# Single swaps in a helical minibinder against a HIT domain-containing protein

## The sequences and the site

Target, a HIT domain-containing protein: MQEEKLPLWSNEKFEIFTPINPHIPPEEGLHVVVYPKTNVPSAWANPDLCAETFKVAARVAQIMEELKLAPWFNLQANGNWGLLPDNTPRFHVHIYARRKGKTWGAPVQLPLAPGTYHNEPMSEEEMKNLTKFLEARLYFPKIKV

Starting design, a 72-residue minibinder: SEEEEEFEADVRLAFALAPTYERLVRKALELIRNGSGDDDDEEIDAIFEIIERIREIIRKLQERIDEYQEKQ

The site lay mainly along the target's C-terminal end. Helical residues, including L67, K132, F133 and R137, formed one part of it, and a loop running through F140, I143 and V145 formed the other. Binder helix 1 presented mostly nonpolar side chains to both parts, while helix 2 contributed a mixture of nonpolar contacts, hydrogen bonds and a salt bridge.

All structures and binding outcomes here were computed, and experiments might show otherwise. Each trial made one swap in the binder and compared the result with the reference, the best design up to that point. The starting design was the first reference.

## Trial 1: D38P

Binder D38, near the beginning of helix 2, had no lasting contact with the target. Predicted binding after D38P was on par with that of the reference, which was retained. Proline made no steady contact either. It is often tolerated at the start of a helix, and this position probably lay too far from the target to matter.

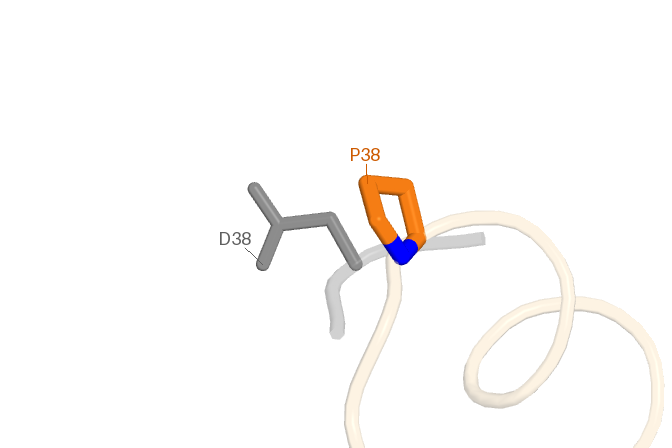
D38P, with no target residue near enough to draw; close-ups show the old side chain in gray, the new one in orange and target residues in blue. Here and below, any dashes link polar atoms that lie close in one sampled model; the text goes by what most predictions agree on, which may be fewer bonds.

## Trial 2: D41R

Binder D41, on helix 2, sat near the similarly charged target E125. Versus the reference, D41R was predicted to bind about equally well, and it was not kept. Arginine formed a salt bridge with target E125 and a hydrogen bond to target N129, but the bridge between binder D45 and target K132 disappeared. The gain and loss may have cancelled, or these polar contacts may have been worth little in competition with water.

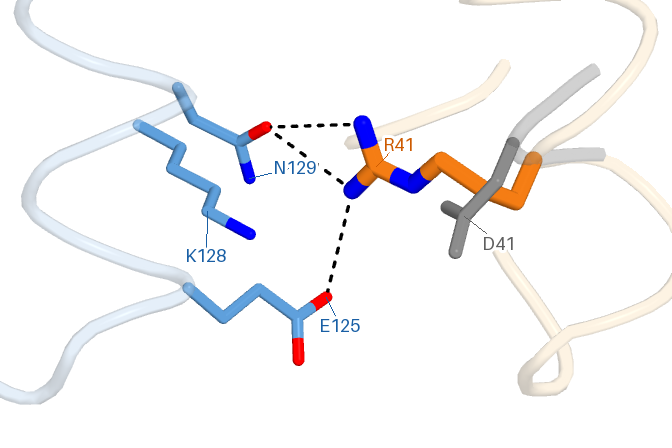
D41R with target E125, K128 and N129.

## Trial 3: Q69K

Binder Q69, near the end of helix 2, rested against target V145. The Q69K variant was predicted to bind the target about as well as the reference, which stayed in place. Lysine touched the same valine, suggesting that the carbon stem common to both side chains mattered more than the group at the tip.

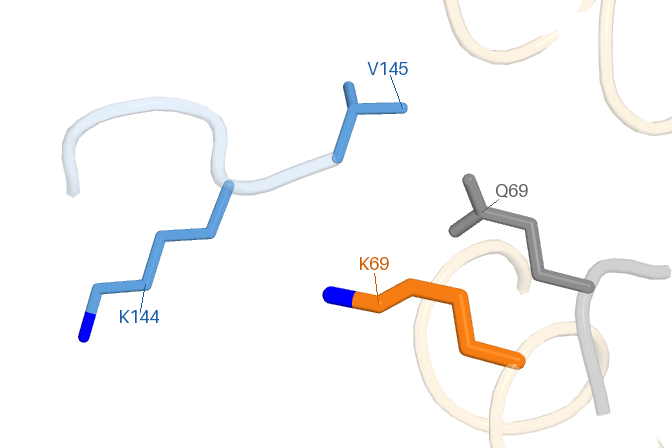
Q69K with target K144 and V145.

## Trial 4: A14W

Binder A14, on helix 1, lay against I143 in the target's loop. Predicted binding after A14W was worse than that of the reference, and the swap was discarded. The variant could not be placed reliably on the target, so its contacts were unknown. Tryptophan plausibly needed more room than the loop allowed beside the helix.

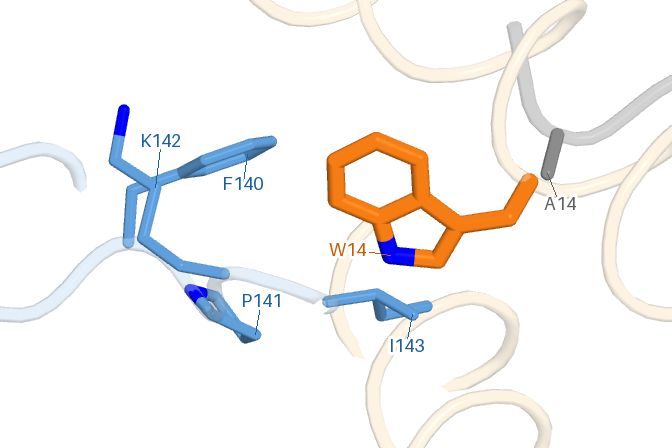
A14W with target F140, P141, K142 and I143.

## Trial 5: A14V

This swap replaced the same alanine, next to target I143, with valine. Versus the reference, A14V was predicted to bind worse, and alanine was retained. The position of the binder was again uncertain. Valine's poorer helix propensity may have contributed, but the simplest explanation for both swaps was a close fit with space for little more than a methyl group.

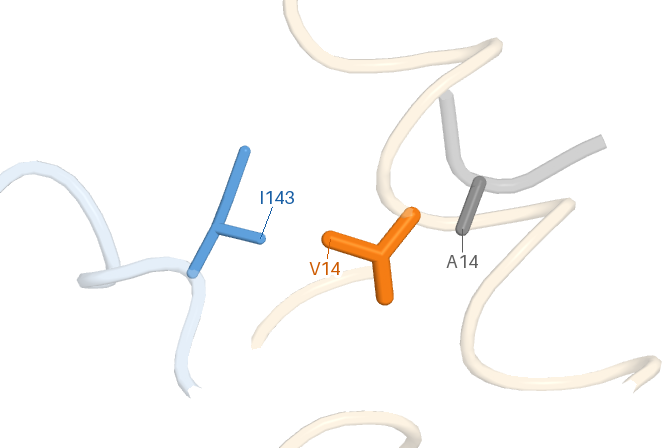
A14V with target I143.

## Trial 6: A28E

Binder A28, on helix 1, only grazed target F133. The A28E variant was predicted to bind the target worse than the reference and was set aside. No dependable binding arrangement emerged. Glutamate would probably have brought a charge into nonpolar surroundings, where it would lose water without gaining a partner.

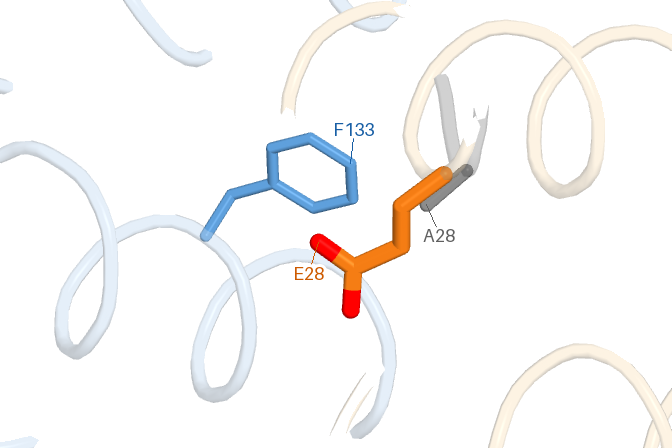
A28E, overlaid on the reference's pose, with target F133.

## Trial 7: I58V

Binder I58, on helix 2, contacted target F140. Predicted binding after I58V matched that of the reference, so isoleucine remained. Valine instead met target P141 and I143. Binder R55 also gained a hydrogen bond to the backbone of target Y139, and binder Q62 gained contact with target I143. The loop seemed able to settle against a slightly smaller nonpolar residue with no net change.

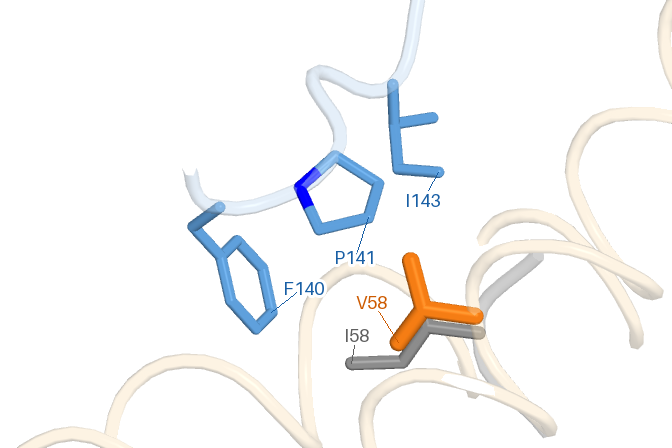
I58V with target F140, P141 and I143.

## Trial 8: A28D

Here aspartate replaced binder A28, which lightly brushed target F133. Versus the reference, A28D was predicted to bind far worse, and it was dropped. As with glutamate, the modelled complex was too uncertain to yield contacts. Both results suggested that a negative charge was poorly accommodated here. Aspartate may have cost more because its short side chain holds the charge near the backbone and is less favorable in helices.

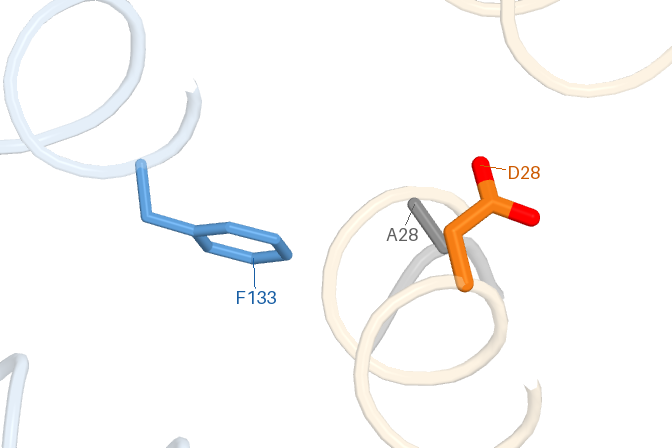
A28D, overlaid on the reference's pose, with target F133.

## Trial 9: R33A

Binder R33, on helix 1, hydrogen-bonded to the backbone of target E66 and lay against target K68. The R33A variant was predicted to bind the target about as well as the reference and was not adopted. Alanine still touched target K68 but could not form the hydrogen bond. That bond perhaps contributed little, or its loss was offset by removing a positive charge beside the lysine.

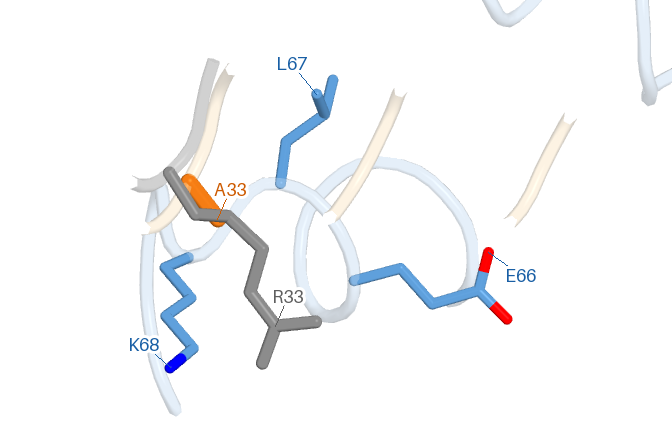
R33A with target E66, L67 and K68.

## Trial 10: I32F

Binder I32, on helix 1, sat against target L67, N129 and F133. Predicted binding after I32F was far better than that of the reference, and this variant became the new reference.

Phenylalanine touched the same target residues. Elsewhere, binder F48 gained contact with target A136, while binder V25 lost target F133 and binder R55 lost its hydrogen bond to the backbone of target E135. These changes did not readily explain so large a gain. Replacing isoleucine's shape, which branches close to the backbone, may have let the helices seat better on the target.

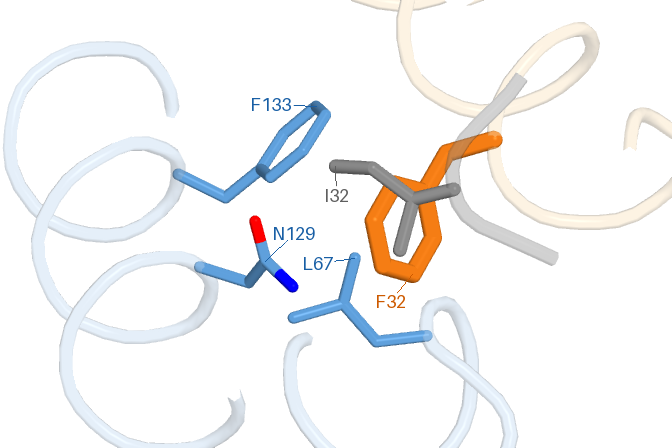
I32F with target L67, N129 and F133.

## Trial 11: A28V

In the reference, which now carried F32, binder A28 lay directly against target F133. The A28V variant was expected to bind about as well, and alanine was kept. Valine preserved that contact, although binder L29 lost target L67 and binder F48 lost target A136. Taken with the acidic swaps, which were made before I32F, this suggested that position 28 accepted modest nonpolar bulk more readily than a negative charge.

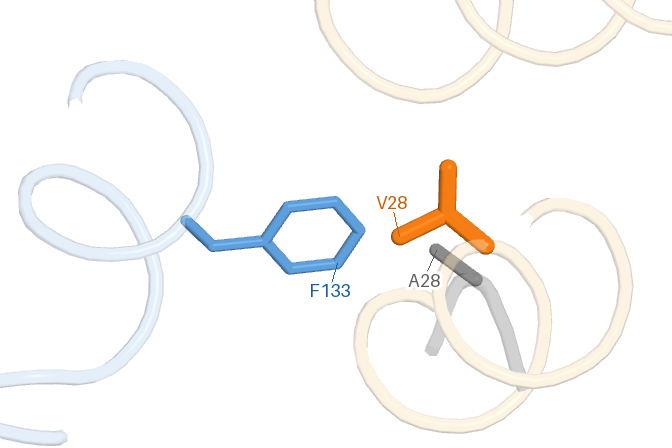
A28V with target F133.

## Trial 12: L29I

Binder L29, on helix 1, contacted target E66, L67, F133 and R137. The L29I variant was predicted to bind the target better and took over as the reference, now carrying I32F+L29I. Isoleucine kept the same partners, and binder R33 gained contact with target L67. Because leucine and isoleucine are isomers, the benefit probably came from shape, with the shifted branch fitting more closely where two target helices met.

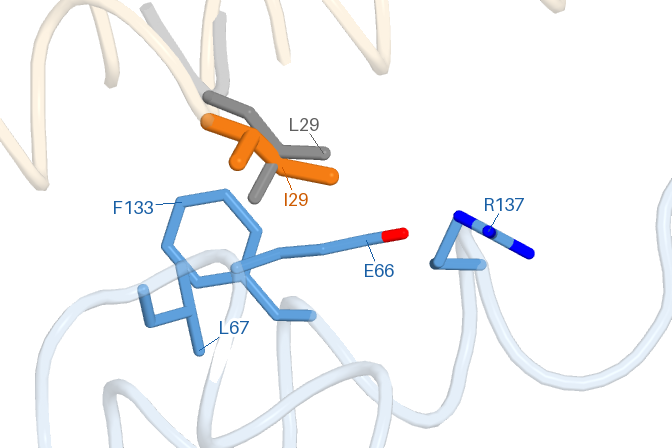
L29I with target E66, L67, F133 and R137.

## Trial 13: F48L

Binder F48, on helix 2, covered target K132, F133 and A136. Predicted binding after F48L was worse than that of the reference, so phenylalanine stayed.

Of those residues, leucine reached only K132. Binder V25 and R26 also lost target F140, and binder R33 lost its side-by-side contact with target E66, although binder R55 gained a hydrogen bond to the backbone of target Y139. The broad ring apparently spanned a stretch of target helix that leucine could not, and may have steadied the rest of the interface.

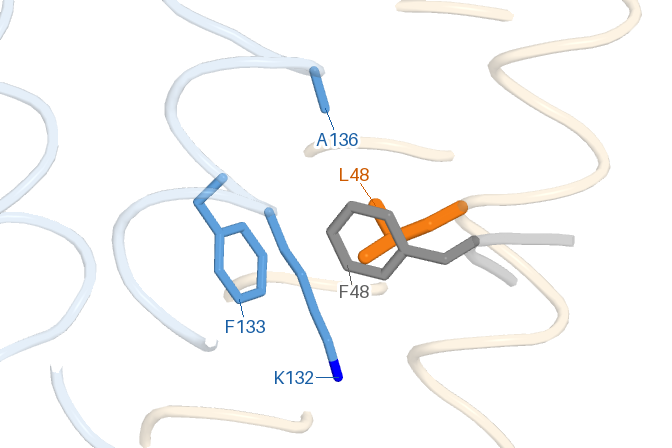
F48L with target K132, F133 and A136.

## Trial 14: R55K

In the reference of this stage, binder R55 on helix 2 again donated a hydrogen bond to the backbone of target E135. Versus the reference, R55K was predicted to bind equally well, and it was not carried forward. Lysine only skimmed target E135. The hydrogen bond therefore seemed dispensable, at least when the positive charge was preserved.

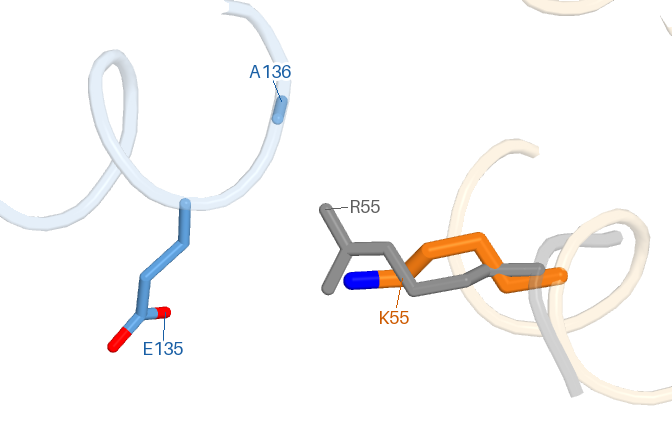
R55K with target E135 and A136.

## Trial 15: Q62M

Binder Q62, on helix 2, lay along target K144 and hydrogen-bonded to its backbone. The Q62M variant was predicted to bind the target far worse than the reference and was rejected.

Methionine lost the hydrogen bond and touched target I143 instead. Helix 1 contacts shifted too: binder F7 met target V145, binder A18 met target F140, and binder E22 formed a salt bridge with target R137. Meanwhile binder Y21, E22 and V25 lost target P141, F140 and A136, respectively. The glutamine amide had probably held the target's flexible tail in position, a role that the new contacts did not replace.

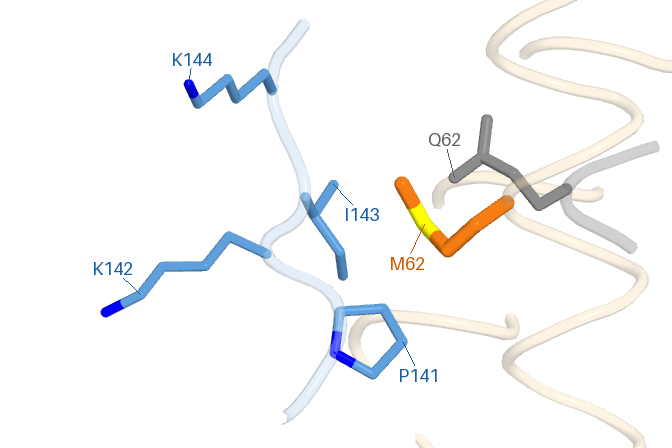
Q62M with target P141, K142, I143 and K144.

## Trial 16: F32D

Binder F32 was in contact with target L67, N129 and F133. Predicted binding after F32D was on par with that of the reference, which kept its phenylalanine.

Aspartate still touched target L67 and F133 and added a hydrogen bond to target N129. Binder R55 gained contacts with target P141 and the backbone of Y139, while binder D45 lost its salt bridge to target K132. An aromatic ring was thus not required, at least alongside I29. Position 32 seemingly bordered both nonpolar and polar surface, so a hydrogen bond could compensate for the missing ring.

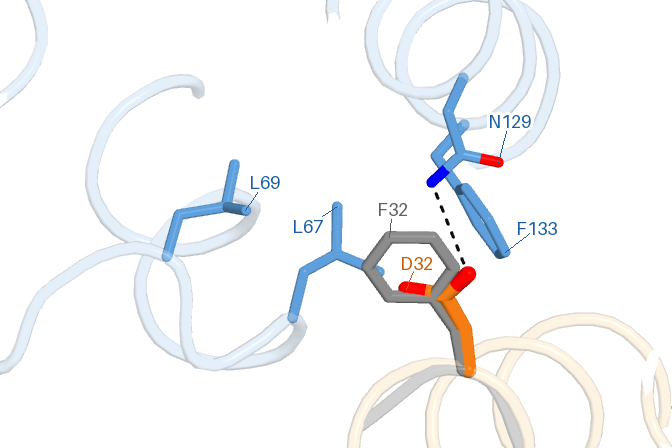
F32D with target L67, L69, N129 and F133.

## The resulting design

The best design overall carried I32F+L29I. It was predicted to bind far better than the starting design, and its interface was modelled with confidence.

Final sequence: SEEEEEFEADVRLAFALAPTYERLVRKAIELFRNGSGDDDDEEIDAIFEIIERIREIIRKLQERIDEYQEKQ

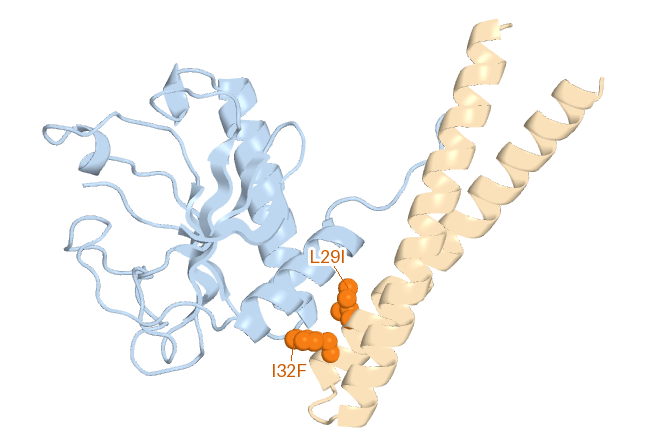
The whole final complex, with the target in pale blue, the binder in pale orange and the swapped side chains, I29 and F32, as orange spheres.

## What the predictions favor against this target

The predictions favored a close, largely nonpolar fit around target L67 and F133. Binder position 29 preferred isoleucine to leucine, and position 48 preferred phenylalanine to leucine. At position 32, phenylalanine far outperformed isoleucine, although aspartate, bonded to target N129, later did about as well. Position 28 suited alanine or valine.

Along the target's loop, the predictions favored alanine at binder position 14 and a glutamine at 62 that could hydrogen-bond to the backbone of target K144. Binder V11, F15, Y21 and V25 also lined the interface but were not varied. Positions 33, 38, 41, 55, 58 and 69 tolerated the swaps tried, with no clear gain even from a new salt bridge. The changes to avoid, on these predictions, were added bulk at 14, an acidic residue at 28, a smaller aliphatic side chain at 48 and loss of the hydrogen-bonding amide at 62.